The target is the flagellar export protein FliJ from Planktomarina.

Target sequence: MSRKARLYELMVKRENIELRRKAEVLNELISDQDVLRDLDQKLARMVEENQLEPGPQSVQTLRSKAWYGREMARQQEFTANRLEFLGQEIVTNRNLLAQNKNKERIIADKALEHRKAVALDNDQRAETLMPSKPHSRRF

Starting nanobody: QVQLQESGGGLVQAGGSLRLSCAVSGITITEVNVYWYRQAPGKQRELVAIILQLGIIHYADSAKGRFTISRDNTKNTVYLQMDNLKPEDTAVYYCNAAQPYGSYWGQGTQVTVSS

A model of the two together, with the target as the first chain:
């Protein structure tokens, strides 16, 4: 194996390790986003369940529902802000992953071109070193 | 000064249980949302369990049915009870106490689950 072919092999292996690592980071961010989306939906359902029932209500019940409603709304806003920030992180990491995939493809293409060039050169050397077709024989 | 201290980590065999604690000082735990995260070597920190100020609890899918978050307001401490532990639960576990304008992290506690 030529020194250049070995170098390409090592470069491809290194890029594949980096691709896997970055894909894992992205998957974990998406998992966190899914958890927070589920929480946001849960909070929305709890807001709906906090609606007043028909009929007379005590002052204490009205105060409790108003306080609870405001606190849930604050938690929805907090969760929405965390989701927005996480979404920006996911976009950034998707772009980085796409850049690394392109780099790996370029290196793999160069490695393939080098292998083809070596194989062609070996075929041409073998043809040059091959003796002329013998005309005497023992078949 | 707000400080968080995780404890309760250690080495446990698969199928075993651990109870992690996040002791909070400098702020009342009913005034913050508390998140448990974990980070395995070479991986991104991931969200495991949530307890909001109002006591609303939520779990990541990986934790549902096996982990239980709770808090004791008199001890100002949040707990993570981890049952039926698996080798893939091996990580440093962190608590995060968050408000809309800031957050505080503990230093983490190591959990190692052997097969």
């Amino acid at each position: 194996m030529s020194r250049k072919a070995r170098l390409y092999e090592l470069m491809v292996k290194r890029e594949n390790i980096e691709l896997r690592r970055k894909a894992e980071v992205l998957n974990e961010l998406i998992s966190d986003q899914d958890v927070l989306r589920d929480l946001d939906q849960k909070l929305a359902r709890m807001v709906e369940e906090n609606q007043l029932e028909p009929g007379p209500q005590s002052v204490q019940t009205l105060r409790s529902k108003a306080w609870y409603g405001r606190e849930m709304a604050r938690q929805q806003e907090f969760t929405a802000n965390r989701l927005e920030f996480l979404g920006q992180e996911i976009v950034t990491n998707r772009n980085l992953l796409a850049q690394n995939k392109n780099k790996e493809r370029i290196i793999a293409d160069k490695a393939l071109e080098h292998r083809k060039a070596v194989a062609l050169d070996n075929d041409q050397r073998a043809e040059t070193l091959m003796p002329s077709k013998p005309h005497s024989r023992r078949f | 000064q707000v400080q968080l201290q995780e404890s309760g980590g250690g080495l446990v065999q698969a199928g075993g249980s651990l109870r992690l604690s996040c002791a909070v000082s400098g702020i009342t735990i009913t005034e913050v949302n508390v998140y448990w995260y974990r980070q395995a070597p070479g991986k991104q920190r991931e969200l495991v369990a949530i307890i909001l100020q109002l006591g609303i609890i939520h779990y990541a899918d990986s934790a549902k049915g096996r982990f239980t978050i709770s808090r004791d307001n008199t001890k100002n401490t949040v707990y993570l009870q981890m049952d039926n532990l698996k080798p893939e639960d091996t990580a440093v576990y962190y608590c995060n106490a968050a408000q809309p304008y800031g957050s505080y992290w503990g230093q983490g506690t190591q959990v190692t689950v052997s097969s």

All structures and binding effects here are model predictions, and experiments might show something different.

The first variant put histidine in place of Leu52 in the binder's CDR2, and predicted affinity increased. Leucine had touched the target's Leu39, Leu43 and Gln75, whereas histidine kept only Leu39. However, the nanobody shifted: its Tyr35 left target Arg82 to hydrogen-bond with Asp32, and its Gln44 gained a hydrogen bond to the backbone of target Glu24. The benefit may have come from this repositioning. His52 was carried forward.

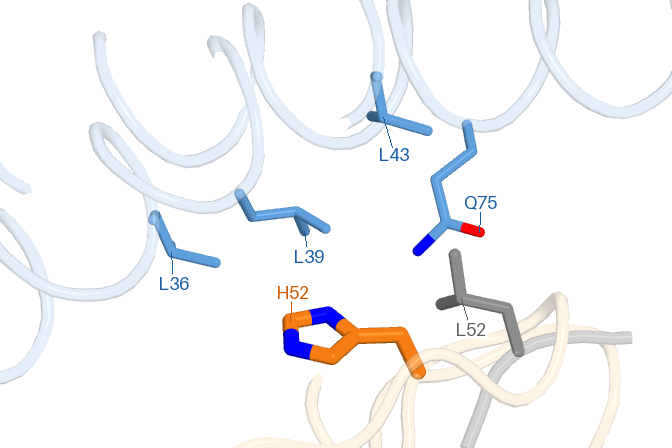
Histidine (orange) in place of Leu52 (gray), with target Leu36, Leu39, Leu43 and Gln75 in blue. The close-ups each come from a single predicted structure, whose polar contacts are dashed; a bond that most other predictions lack is treated as absent in the text.

With aspartate in place of Gln99 in CDR3, the nanobody was predicted to bind far worse than the best design so far. Gln99 had made a backbone hydrogen bond to target Arg82, and the variant could not be placed reliably. Aspartate has the same backbone, so that contact alone did not explain the loss.

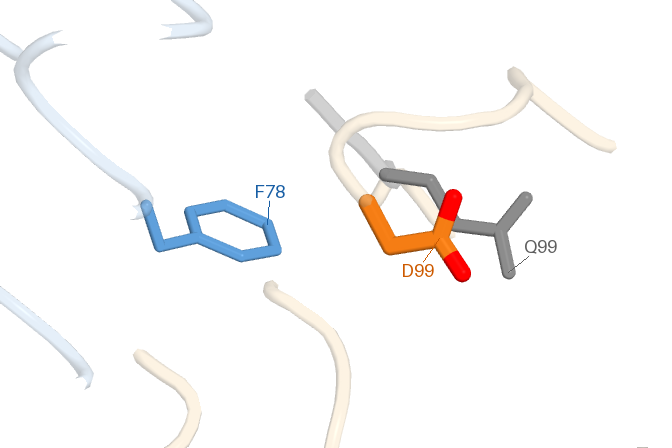
Aspartate in place of Gln99, overlaid on the earlier pose near target Phe78.

Tyrosine in place of His58 in CDR2 was expected to hurt badly. Histidine had rested against target Val35, and no dependable binding mode remained. The larger ring may not have fitted there.

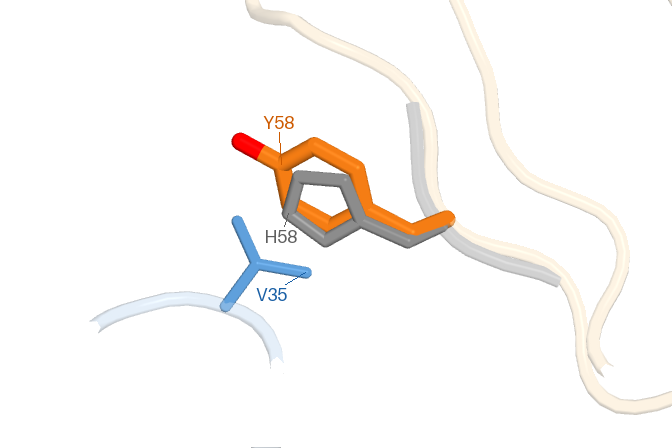
Tyrosine in place of His58, overlaid on the earlier pose beside target Val35.

Two CDR1 mutations, methionine in place of Val32 and valine in place of Asn33, gave a variant far inferior by the score. Val32 had only grazed target Phe78, while Asn33 lay against that ring and hydrogen-bonded to target Gln75. The docking became uncertain. Valine's side chain cannot form such a bond, but either mutation could have been responsible.

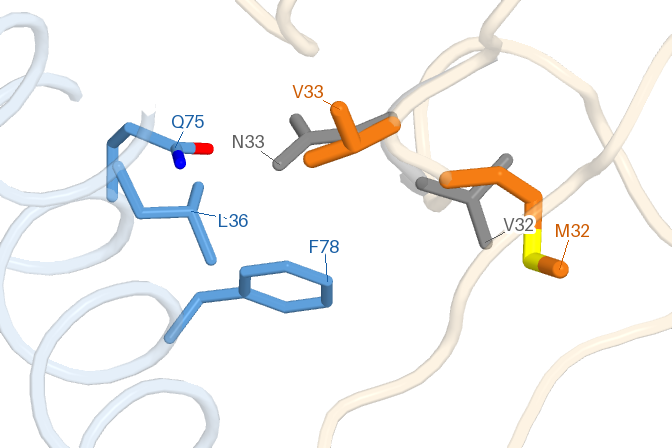
Methionine in place of Val32 and valine in place of Asn33, with target Leu36, Gln75 and Phe78.

Glutamine in place of Ala98 in CDR3 left predicted affinity about the same. Alanine had simply touched target Arg82, whereas glutamine hydrogen-bonded to both Arg82 and Asp32. The cost of stripping water from these polar groups may have cancelled the gain. Ala98 stayed.

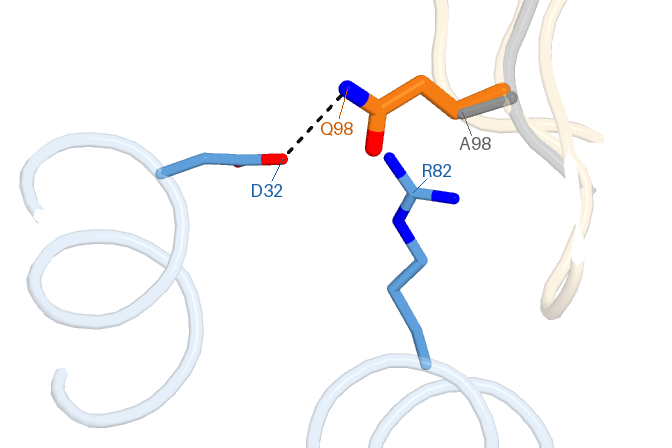
Glutamine in place of Ala98, with target Asp32 and Arg82.

Asparagine in place of Tyr101 in CDR3 decreased predicted affinity sharply. The tyrosine had lain against the target's Asn81 and Phe85, and without it no convincing complex emerged. A small amide probably could not replace that aromatic surface.

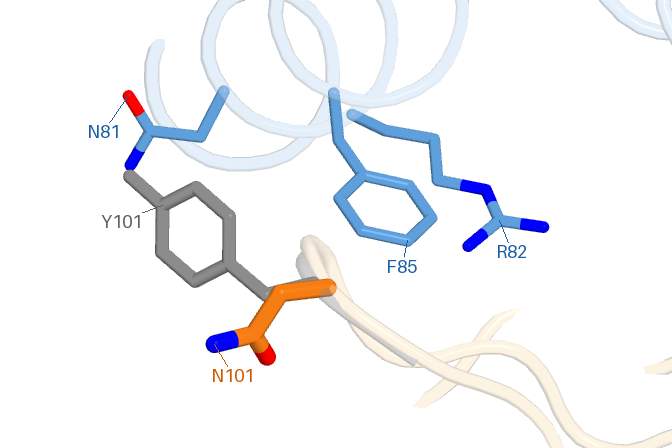
Asparagine in place of Tyr101, with target Asn81, Arg82 and Phe85.

The next variant combined leucine in place of Gln53 with isoleucine in place of Leu54, both in CDR2, and was superior by the score. Leu53 kept glutamine's contacts with target Gln75 and Phe78 and added a backbone hydrogen bond to Gln75. Ile54 retained the contacts with target Glu71 and Met72 and the backbone bond to Gln75, and now packed against Gln75 too. The binder's Thr30 also gained a backbone hydrogen bond to target Arg74. The loop seemed to sit more snugly on the helix, though this variant could not divide the credit. Both mutations joined His52 in the best design so far.

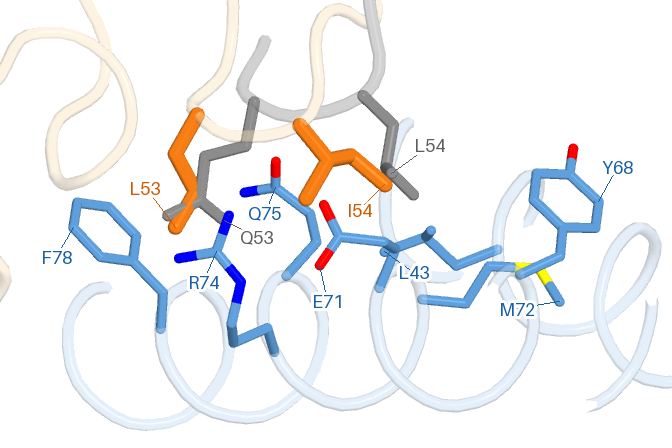
Leucine in place of Gln53 and isoleucine in place of Leu54, with target residues including Glu71, Met72, Arg74, Gln75 and Phe78.

Asparagine in place of the binder's new Ile54 was expected to hurt greatly. Isoleucine had fitted against target Glu71, Met72 and Gln75, but the variant had no well-defined position. A polar amide may be costly to bury beside methionine.

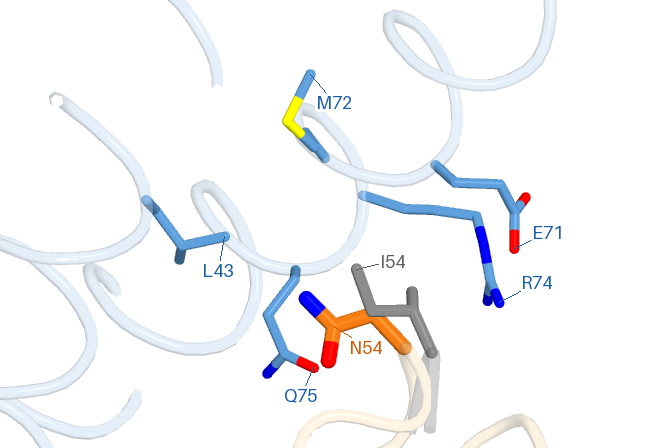
Asparagine in place of Ile54, overlaid on the earlier pose near target Glu71, Met72 and Gln75.

When the binder received phenylalanine in place of Leu53 and tryptophan in place of Tyr101, predicted affinity decreased steeply. Leu53 had contacted target Gln75 and Phe78, and Tyr101 had covered Asn81 and Phe85. With both enlarged, no trustworthy arrangement was found, perhaps because of crowding at either site.

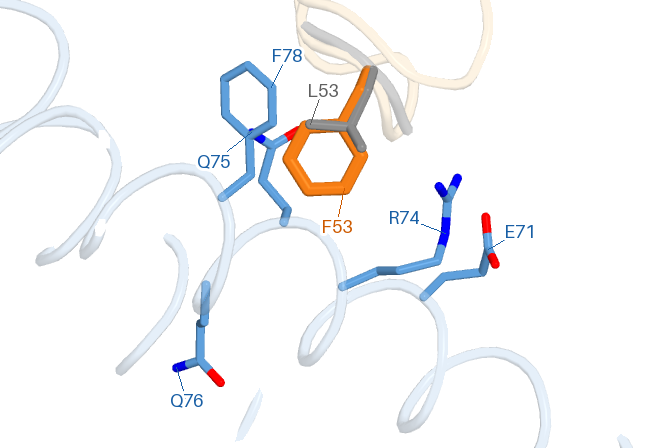
Phenylalanine in place of Leu53, overlaid on the earlier pose near target Arg74, Gln75 and Phe78.

On its own, tryptophan in place of Tyr101 was far inferior by the score to the best design so far. It kept target Phe85 but lost Asn81. Distant interactions went too: the hydrogen bonds from binder Gln44 to target Glu24 and from binder Leu53 to target Gln75, and the salt bridge between binder Arg45 and target Glu28. Since asparagine had also fared poorly, this site seemed to need a ring of about tyrosine's size. Tryptophan could also have accounted for the preceding result, leaving Phe53's effect unknown.

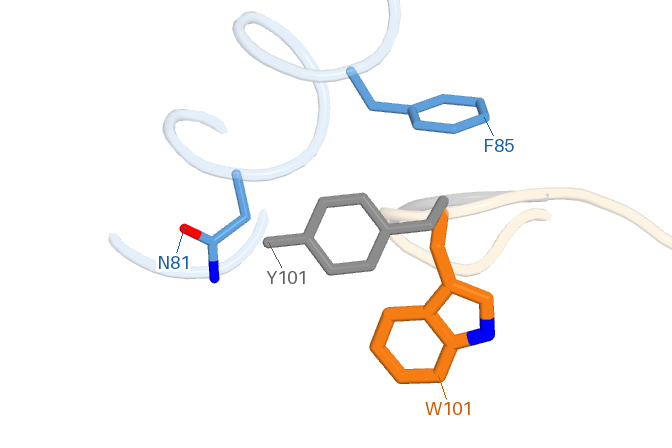
Tryptophan in place of Tyr101, with target Asn81 and Phe85.

A nanobody carrying phenylalanine in place of Tyr35 and isoleucine in place of Leu53 was predicted to bind worse. Phe35 still touched target Asp32 but, lacking the hydroxyl, lost the hydrogen bond. Ile53 preserved leucine's contacts and added target Arg74, while binder Gln44 lost its bond to target Glu24. The missing hydroxyl was a plausible cause, although neither mutation was tested alone.

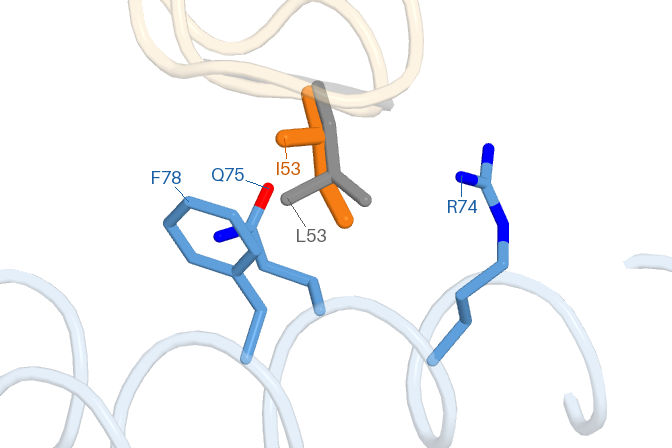
Isoleucine in place of Leu53, with target Arg74, Gln75 and Phe78.

Putting leucine back in place of the binder's Ile54 decreased predicted affinity. Leucine held on to target Met72 and Gln75 but lost Glu71, and the backbone bond from binder Thr30 to target Arg74 disappeared. This reversion isolated a contribution from Ile54 in the earlier pair. Branching closer to the backbone may have suited this surface better than leucine's shape.

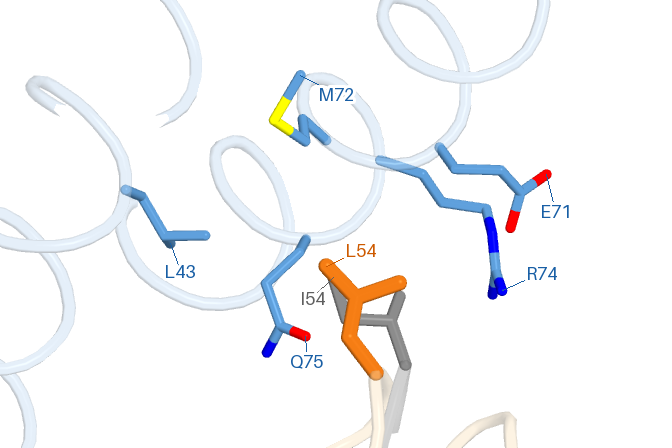
Leucine in place of Ile54, with target Leu43, Glu71, Met72, Arg74 and Gln75.

Valine in place of His58, together with tyrosine in place of Pro100, was expected to hurt severely. The binder's His58 had touched target Val35, and its Pro100 had nestled against target Phe78 and Asn81 with a backbone hydrogen bond to Arg82. The variant's placement was unreliable. Trading a compact, rigid proline for a bulky aromatic may have disturbed CDR3, but the two effects could not be separated.

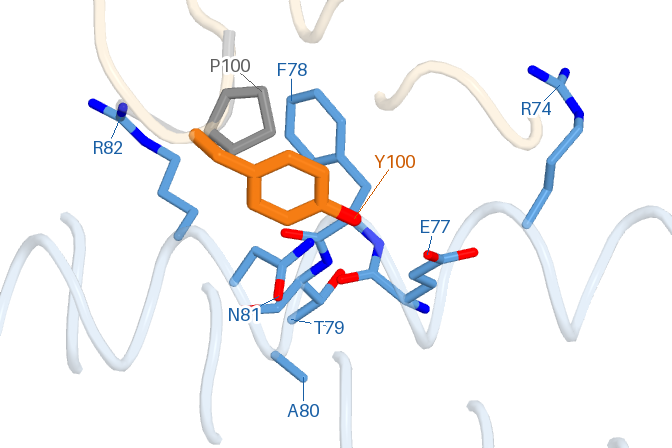
Tyrosine in place of Pro100, overlaid on the earlier pose near target Phe78, Asn81 and Arg82.

Serine in place of the binder's Leu53 made the design far inferior by the score. Leucine's packing against target Gln75 and Phe78 gave way to an uncertain complex. Glutamine and isoleucine had both reached those residues, so serine's shortness was a likelier problem than polarity alone.

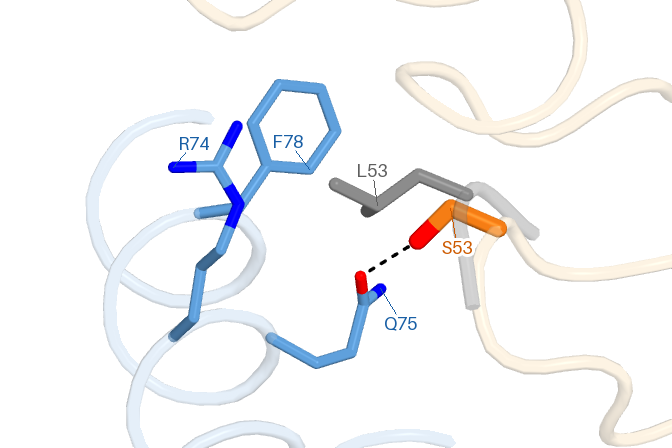
Serine in place of Leu53, with target Arg74, Gln75 and Phe78.

With glycine in place of Ile54, the nanobody was predicted to bind about as well as before. Glycine only brushed target Glu71, Arg74 and Gln75, and binder Gln44 and Leu53 lost their respective hydrogen bonds to Glu24 and Gln75. The contacts did not explain this tolerance, though glycine's backbone freedom may have compensated. Ile54 was retained.

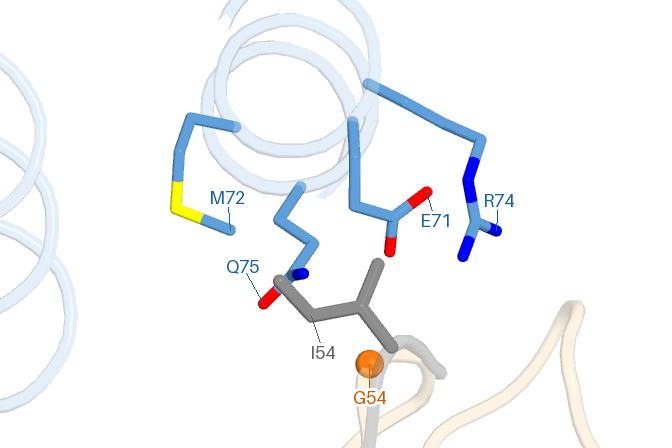
Glycine in place of Ile54, with target Glu71, Met72, Arg74 and Gln75.

Tryptophan in place of Val32 in CDR1 brought a large decrease in predicted affinity. Valine had made only marginal contact with target Phe78, and the variant found no credible fit. So large a side chain may have crowded the interface or distorted its own loop.

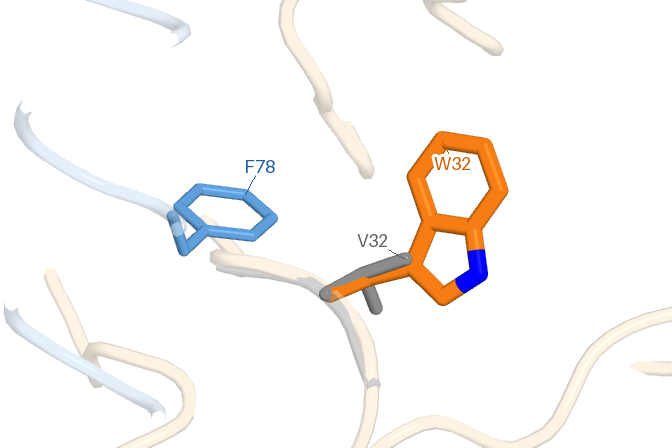
Tryptophan in place of Val32, overlaid on the earlier pose beside target Phe78.

A variant with aspartate in place of Thr30 and threonine in place of Ile54 was predicted to bind far worse. The binder's Thr30 had made a backbone bond to target Arg74, and Ile54 had contacted target Glu71, Met72 and Gln75. No new contacts could be assigned with confidence. A polar residue at 54 echoed the asparagine result, but Asp30 could equally have been at fault.

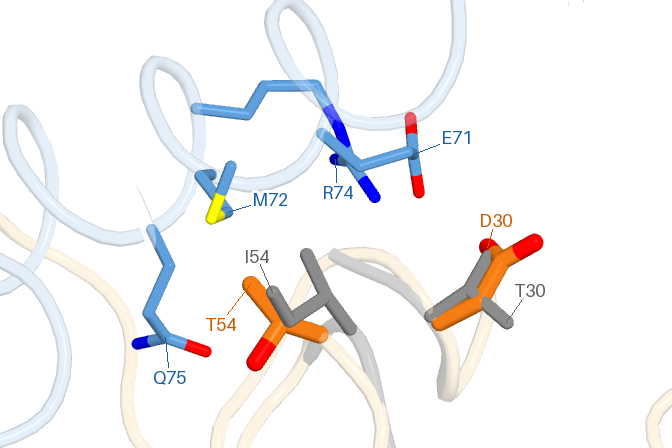
Aspartate in place of Thr30 and threonine in place of Ile54, overlaid on the earlier pose with target Glu71, Met72, Arg74 and Gln75.

The best design overall carried His52, Leu53 and Ile54. It was predicted to bind far better than the starting nanobody, with a confidently modelled interface.

Final sequence: QVQLQESGGGLVQAGGSLRLSCAVSGITITEVNVYWYRQAPGKQRELVAIIHLIGIIHYADSAKGRFTISRDNTKNTVYLQMDNLKPEDTAVYYCNAAQPYGSYWGQGTQVTVSS

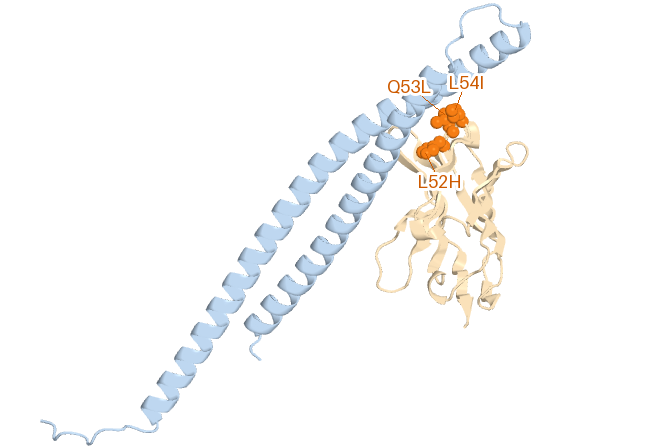
The final complex, with the target pale blue, the binder pale orange and side chains that differ from the start as orange spheres.

Against this helical face of FliJ, the predictions favored a CDR2 with histidine at 52 beside target Leu39, a medium-sized nonpolar residue at 53 against Gln75 and Phe78, and isoleucine at 54 against Glu71, Met72 and Gln75, although glycine was tolerated there. In CDR3, they favored keeping Gln99, Pro100 and Tyr101 along the target stretch from Phe78 to Phe85. The preferred pose also had binder His58 on target Val35, with polar links from binder Tyr35, Gln44 and Arg45 to target Asp32, Glu24 and Glu28, respectively.

The predictions argued against bulkier aromatics at binder positions 32, 58 and 101, small polar residues at 53, 54 and 101, and aspartate at 99. Extra hydrogen bonds from position 98 brought no predicted gain, suggesting that how the loops fitted together on the helices mattered more than simply adding contacts.